Biochemist: This site on a Desulfovibrionaceae 8-oxo-dGTP diphosphatase mixes aromatic rings with acidic and basic side chains, many on loops. An antibody has to cover the rings without burying charges unpartnered.

The target is: MTRRIPIPVVAGIIWKEGQFLCAERPQGKDYAGWWEFPGGKVEKNESLGNALVRELQEELGITPTRFDFWIEKIVDYPEYTVKLHFFDIWEFTGEVTSLENQRFDWFNLTALVNVKFLPVNYKILEMLQTRELRSNT

The starting Fv, numbered sequentially along each chain, is: VH: QVQLVESGGGVVQPGRSLRLSCAASGFTVSDAGMHWVRQAPGKGLEWVAVIGAGDDKTYSVDSVKGRFTISRDNSKNTLFLQMNSLRAEDTAVYYCAKISTGPFVPGPRAVWGQGTTVTVSS VL: QSVLTQPPSVSAAPGQKVTISCSGSSSNSGGWPISWYQQLPGTAPKLLIYDGSTRASGIPDRFSGSKSGTSTTLGITGLQTGDEADYYCGTFDEDAFAYVFGGGTKLTVL

Predicted starting complex, target first:
């Protein structure tokens, strides 16, 4: 059985004092007004780590300096398959700056009611909540 | 311009078969998620089936599983719905649609054909 | 599989405003990206709004989409008699690999 080649994507969970940073997709982009983890598509011949650093530099003006791969998730859409790679980002340099005209905010995992996250993120948020609960015990 | 034109509808008796066609222009049908949607007289829209780009992954609503098959012929840029063992409750206008749902697909998120009518009666 | 709930009908006079709600029942959703479709009598559906709030090309700005709590709404201002139609919300359910429509709302003007 031949399956489609997944589109590789990186995303960063940027931690600060128990909260994580998300960006609101800007007006003029698909899903305008929806929140997502910062990141983007991996370019041809680009490593996941290089893609993560590049995307965060382009979107937020920060450079991750300590980060670890957490998890990957494959999502099937009728049009294509996406392979999401999530990284924990523990340390970064630079000041978080809106470089692509997006809003961003710091979120607490226990206070996400009424926030529009991209649909793929809801399952990731559930998994992240479970992971953090285990870490606190 | 993206355009979808359905054909193949008609009046048939219960238990018979029909094949619907949807000719696509302005895009390559195998590059998109393609759907059949039906509407019984006086009723709302009911999604029927999807075929995915590339690998021909298909899914259909439970009421038609085992009876209806969505497929495509890429050389003719045409989507099909093979409808077997037709029942009175399958009477509807059948639309084909290009519905884009992935996070990286730019708008518009849907283009519809004009529909073709299937009537199943004895 | 997800269920989208709409009121069966709404009405208002020409020039007024109306809203049409669409509520999901999905356990993992405060709101999937909702599309809105207009179906004029005897015609195929037409895309109005996608991704919750983005108007399709050629759709006047008196049509709007927004999120209110756990519901997504279609707003129509400056109602015209030509707006009489059935309105459907729809979304893709990625867990079921299926598209889902609401039951439809019949808009009557006058």

How do they meet?

Structural biologist: Every structure and binding verdict here is computed, not measured. VH CDR3 sets Phe104 against target Val9, Lys41, Tyr80 and Val82, while VH CDR2 meets target Arg4 and Pro78. VL covers target Tyr31, Trp34 and Pro119. Each candidate is built on the best design so far, the reference, and compared with it.

Biochemist: What do VH Val105 to Tyr and VL Phe97 to Trp do to engagement?

Structural biologist: They are predicted to weaken it. The valine rests on target Glu79 and Tyr80, the phenylalanine on target Asp76, Tyr77 and Pro78. Larger rings may not fit, but the candidate cannot be placed reliably, and neither mutation can be singled out.

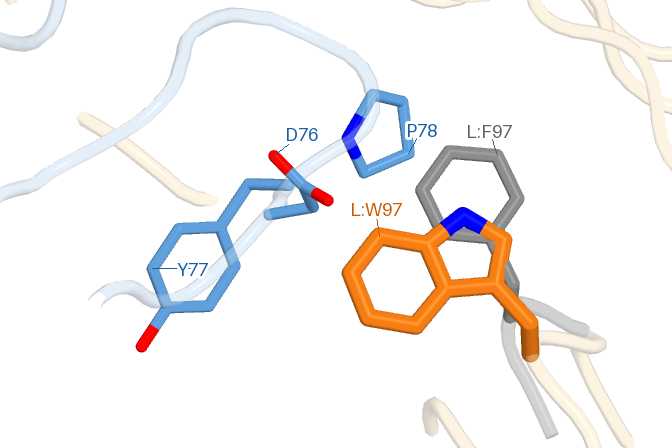
VL Phe97 to Trp, overlaid on the reference pose by target Asp76, Tyr77 and Pro78, with the old side chain gray, the new orange and the target blue. These views use one predicted model apiece and draw its polar contacts as dashes; the text counts only contacts that most of the models share.

Biochemist: Is binding impaired by VL Phe92 to Leu?

Structural biologist: Yes, predicted binding is impaired. The phenylalanine lies against target Pro78, and leucine yields no trustworthy pose. Aromatic faces pair well with proline rings, which may be what leucine lacks.

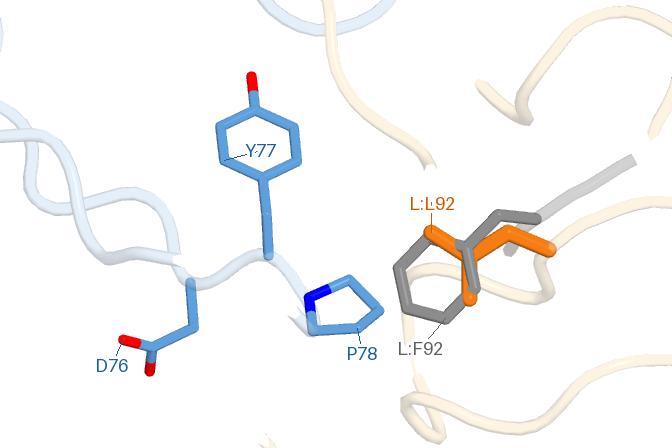
VL Phe92 to Leu, near target Asp76, Tyr77 and Pro78.

Biochemist: Is binding lost with VL Pro33 to Trp, Ser53 to Val and Phe97 to Arg?

Structural biologist: It is predicted to decline. The proline sits against target Tyr31, Trp34 and Pro119, the serine grazes target Ala32, and the phenylalanine covers target Asp76 through Pro78. Two packed patches may be disturbed, though the new geometry is uncertain.

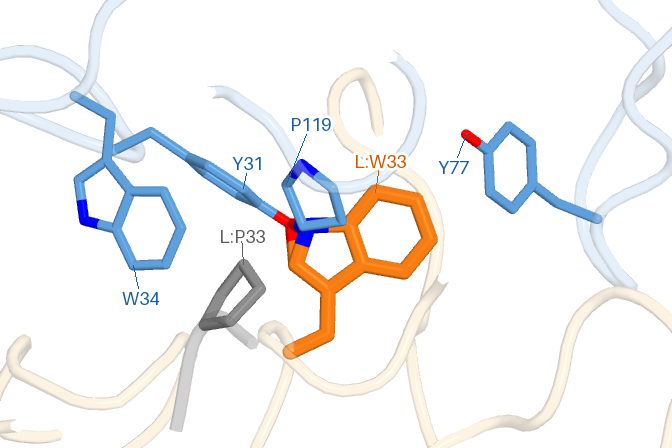
VL Pro33 to Trp, with target Tyr31, Trp34, Tyr77 and Pro119.

Biochemist: Is the VH Val105 to Ser candidate a worse binder than the reference?

Structural biologist: No, it is predicted to be far better, and becomes the reference. Valine only leans on target Glu79 and Tyr80. Serine hydrogen-bonds to both, and its backbone bonds to target Asp30. Satisfying these polar groups apparently outweighs losses elsewhere, including the salt bridge from VL Asp95 to target Lys123.

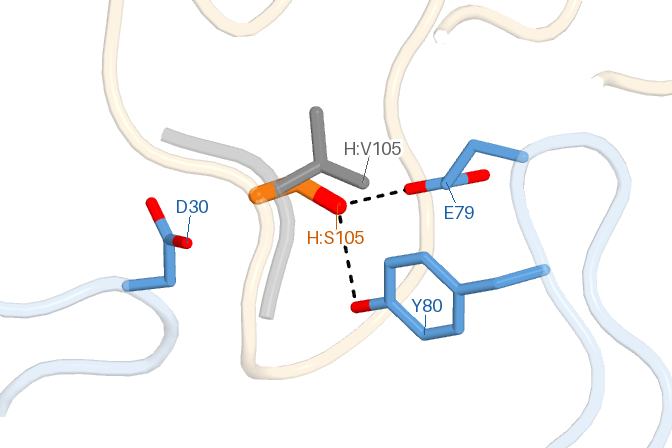
VH Val105 to Ser, with target Asp30, Glu79 and Tyr80.

Biochemist: With VH Gly102 to Tyr and Phe104 to Gln, does it bind more tightly?

Structural biologist: No, far less tightly in the prediction, with no dependable pose. The glycine backbone bonds to target Glu79, and the phenylalanine reaches target Val9, Lys41, Tyr80 and Val82. Crowding at the first position or lost hydrophobic contact at the second could be responsible.

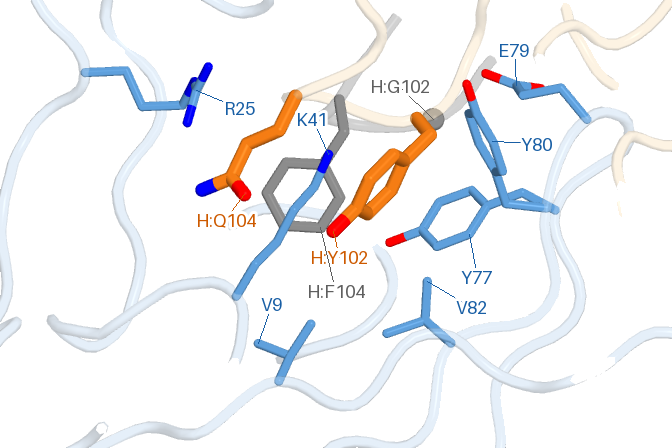
VH Gly102 to Tyr and Phe104 to Gln, with target Val9, Lys41, Glu79, Tyr80 and Val82.

Biochemist: Is VH Lys57 to Thr predicted to give the better binder?

Structural biologist: No, it is predicted worse. In this reference the lysine touches target Met1; threonine meets target Arg3 and Arg4 instead. VH Thr101 gains contact with target Tyr77 but loses a hydrogen bond to target Glu79, so the cost may be indirect.

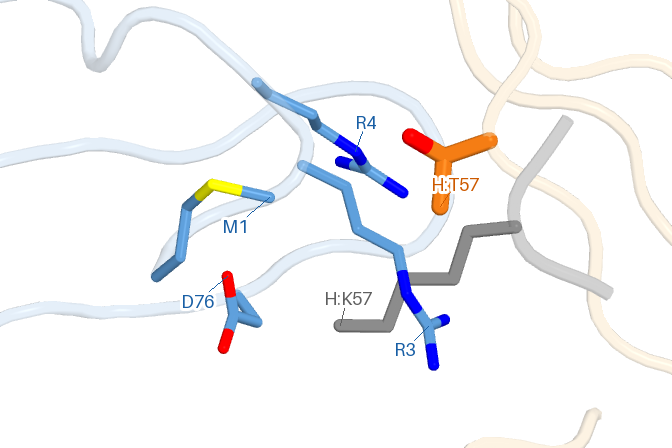
VH Lys57 to Thr, with target Met1, Arg3, Arg4 and Asp76.

Biochemist: How should VH Thr58 to Met and Gly102 to Val affect engagement?

Structural biologist: Weaker engagement is expected. Neither residue at VH 58 makes a lasting contact. The valine presses on target Tyr77, Glu79 and Tyr80, but VH Pro103 leaves that Tyr80, and VH Phe104 loses its backbone bond to it and its contact with target Val9. The added side chain seems to dislodge its neighbours.

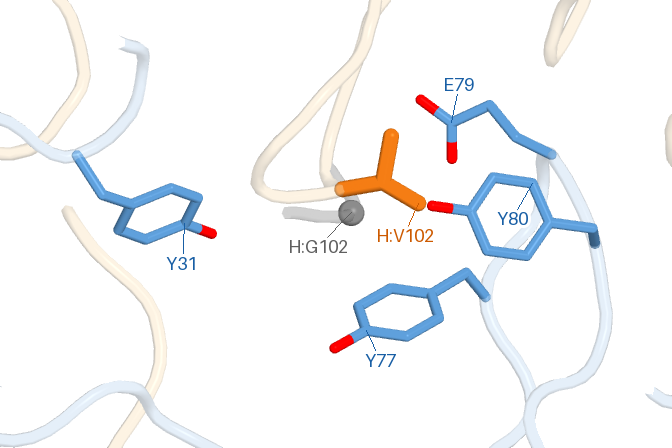
VH Gly102 to Val, with target Tyr31, Tyr77, Glu79 and Tyr80.

Biochemist: Do VL Pro33 to Val and Gly52 to Asp impair binding?

Structural biologist: Not at all; predicted binding is enhanced, and both enter the reference. Valine keeps target Tyr31 and Trp34 and regains target Pro119. Where glycine made no steady contact, aspartate meets target Trp34 and forms a salt bridge with target Lys116. Either gain could matter, although VL Trp32 loses some packing.

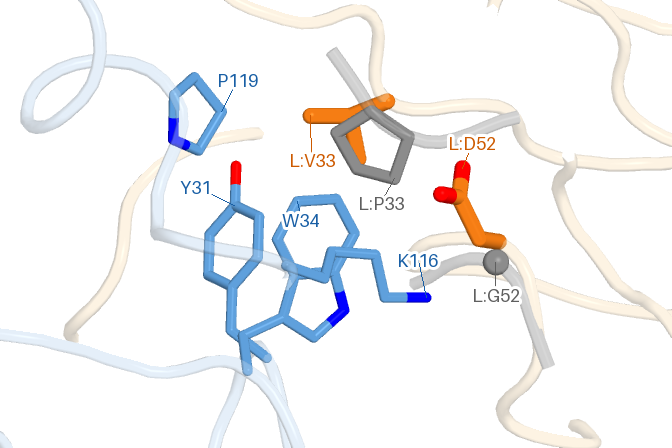
VL Pro33 to Val and Gly52 to Asp, with target Tyr31, Trp34, Lys116 and Pro119.

Biochemist: Does binding fall with VH Pro106 to Tyr plus VL Ser29 to Asp and Gly30 to Gln?

Structural biologist: Yes, modelled binding declines. Before and after, VH 106 only brushes target Asp30, VL 30 skims target Tyr122, and VL 29 has no stable partner. The contacts don't explain this result.

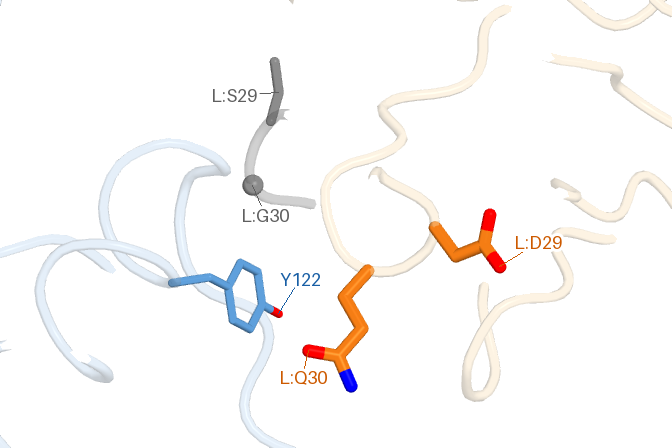
VL Gly30 to Gln and Ser29 to Asp near target Tyr122, with the reference overlaid on the new pose.

Biochemist: Is a candidate with VH Ile99 to Asn, VH Pro103 to Trp and VL Val33 to Tyr worse?

Structural biologist: Yes, it is predicted far worse, and it docks differently. The proline lay among target Tyr31, Tyr77 and Tyr80; tryptophan instead takes the patch VH Phe104 held. The tyrosine keeps only target Pro119, and the asparagine settles against target Glu79. Added bulk may force the rearrangement.

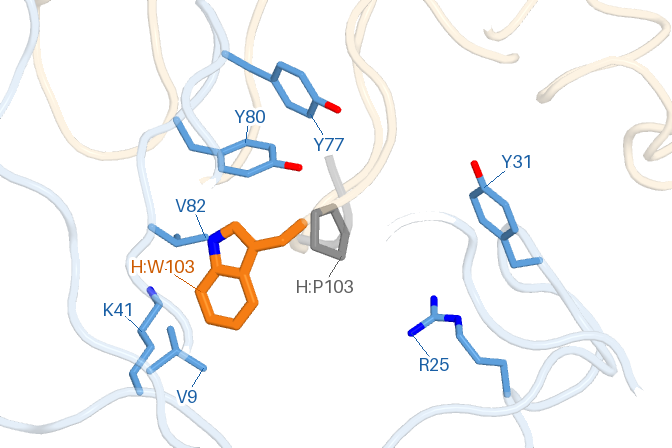
VH Pro103 to Trp, with target Val9, Tyr31, Lys41, Tyr77, Tyr80 and Val82.

Biochemist: Does VH Gly102 to Trp tighten binding?

Structural biologist: No, computed binding is far weaker, and no convincing pose emerges. This isolates the glycine: where the backbone comes close enough to bond to target Glu79, there is probably little room for a side chain. That fits the tyrosine and valine candidates too.

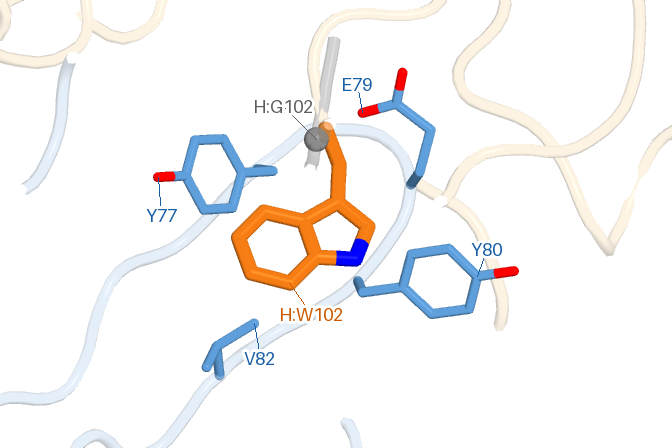
VH Gly102 to Trp, with target Tyr77, Glu79, Tyr80 and Val82.

Biochemist: Are VH Gly52 to Arg, VH Thr101 to Val and VL Gly31 to Leu predicted to make a better binder?

Structural biologist: Yes, predicted better, so this is the new reference. Both glycines hardly reached the target. Arginine forms a salt bridge with target Asp76, though it lies against the like-charged target Arg4, which loses its bridge to VH Asp55. Valine keeps the backbone bonds to target Tyr31 and Glu79 and adds packing against target Tyr77 and Pro78. Leucine covers target Trp34, Lys116 and Tyr122. The three contributions cannot be separated.

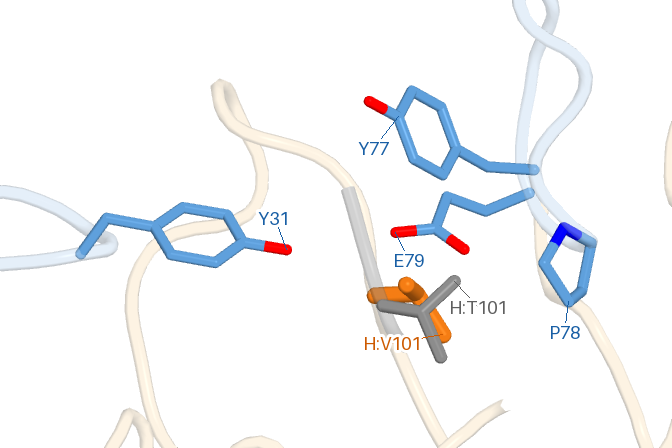
VH Thr101 to Val, with target Tyr31, Tyr77, Pro78 and Glu79.

Biochemist: What follows for engagement from VH Gly33 to Tyr, Ala53 to Val and Gly54 to Asp?

Structural biologist: Much weaker engagement is predicted. Tyrosine gains packing against target Pro78 and Glu79, and aspartate pairs with target Arg4. But VH 53 loses its backbone bonds to target Arg4 and Pro78, and VH Ser105 its bond to target Tyr80. The new contacts apparently cannot repay those hydrogen bonds.

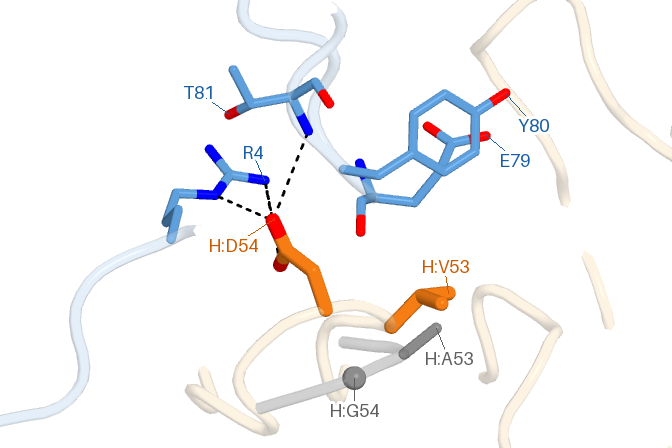
VH Ala53 to Val and Gly54 to Asp near target Arg4, Glu79 and Tyr80, with the reference overlaid on the new pose.

Biochemist: Is binding impaired by VH Val50 to Tyr and Gly54 to Ala?

Structural biologist: Yes, severely, in the prediction. Both originals made only glancing contact. Tyrosine now bonds to the backbone of target Pro78, and alanine to those of target Arg4 and Glu79. Yet VH Ala53 again loses its bond to target Pro78, suggesting an unfavorable shift of the loop.

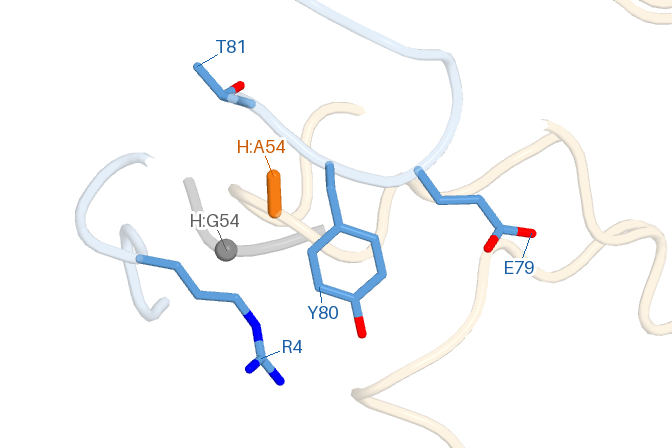
VH Gly54 to Ala, with target Arg4, Glu79, Tyr80 and Thr81.

Biochemist: Is binding lost with VL Val33 to Leu?

Structural biologist: Predicted binding declines sharply. Leucine touches the same target Tyr31, Trp34 and Pro119, but backbone bonds from VL Asp51 to target Trp34 and from VH Pro103 to target Arg25 disappear. One extra carbon and different branching may be enough to shift the surfaces.

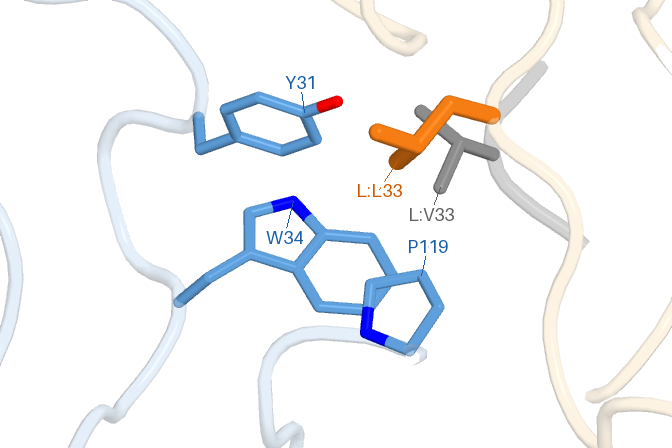
VL Val33 to Leu, with target Tyr31, Trp34 and Pro119.

Biochemist: Is the candidate with VH Ser105 to Arg and VL Leu31 to Met worse?

Structural biologist: No, it is predicted about equivalent, and the reference stays. Arginine trades serine's hydrogen bonds for a salt bridge with target Asp30 and contact with target Tyr31. Methionine keeps leucine's partners and adds target Asn114. Gains and losses seem to balance.

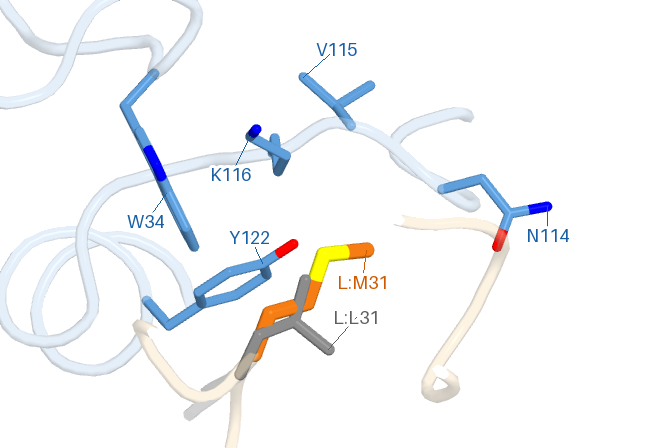
VL Leu31 to Met, with target Trp34, Asn114, Lys116 and Tyr122.

Biochemist: Which design ranks highest overall?

Structural biologist: The current reference, predicted to bind far better than the start, with a confidently modelled interface. It carries VH Gly52 to Arg, Thr101 to Val and Val105 to Ser, and VL Gly31 to Leu, Pro33 to Val and Gly52 to Asp.

Its sequence is: VH: QVQLVESGGGVVQPGRSLRLSCAASGFTVSDAGMHWVRQAPGKGLEWVAVIRAGDDKTYSVDSVKGRFTISRDNSKNTLFLQMNSLRAEDTAVYYCAKISVGPFSPGPRAVWGQGTTVTVSS VL: QSVLTQPPSVSAAPGQKVTISCSGSSSNSGLWVISWYQQLPGTAPKLLIYDDSTRASGIPDRFSGSKSGTSTTLGITGLQTGDEADYYCGTFDEDAFAYVFGGGTKLTVL

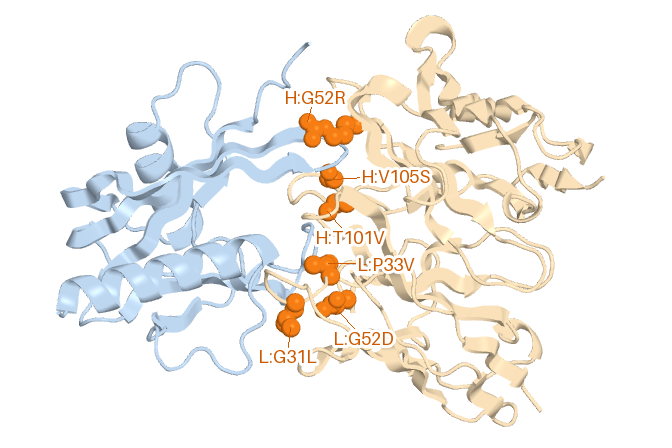
The whole final complex, target pale blue and binder pale orange, with side chains that differ from the start as orange spheres.

Biochemist: So what does this target want from a binder?

Structural biologist: The predictions favor a VH CDR3 whose backbone hugs target Glu79 and Tyr80, with Gly102 and Pro103 kept compact and Phe104 against target Val9 and Val82. VH 105 does well with a side chain that finds polar partners: serine gives the clearest gain, and arginine appears tolerated.

In VL, they favor valine-sized packing at 33 and phenylalanine at 92, and probably at 97, over target Pro78. Mutations judged only in groups support nonpolar side chains at VL 31 and VH 101, an acid at VL 52 facing target Lys116, and a base at VH 52 facing target Asp76.

They disfavor bulk at VH 102, anything larger than valine at VL 33, threonine in place of VH Lys57, and changes that pull the VH Ala53 backbone off target Pro78. Extra contacts tend not to help predicted binding when they cost existing backbone hydrogen bonds.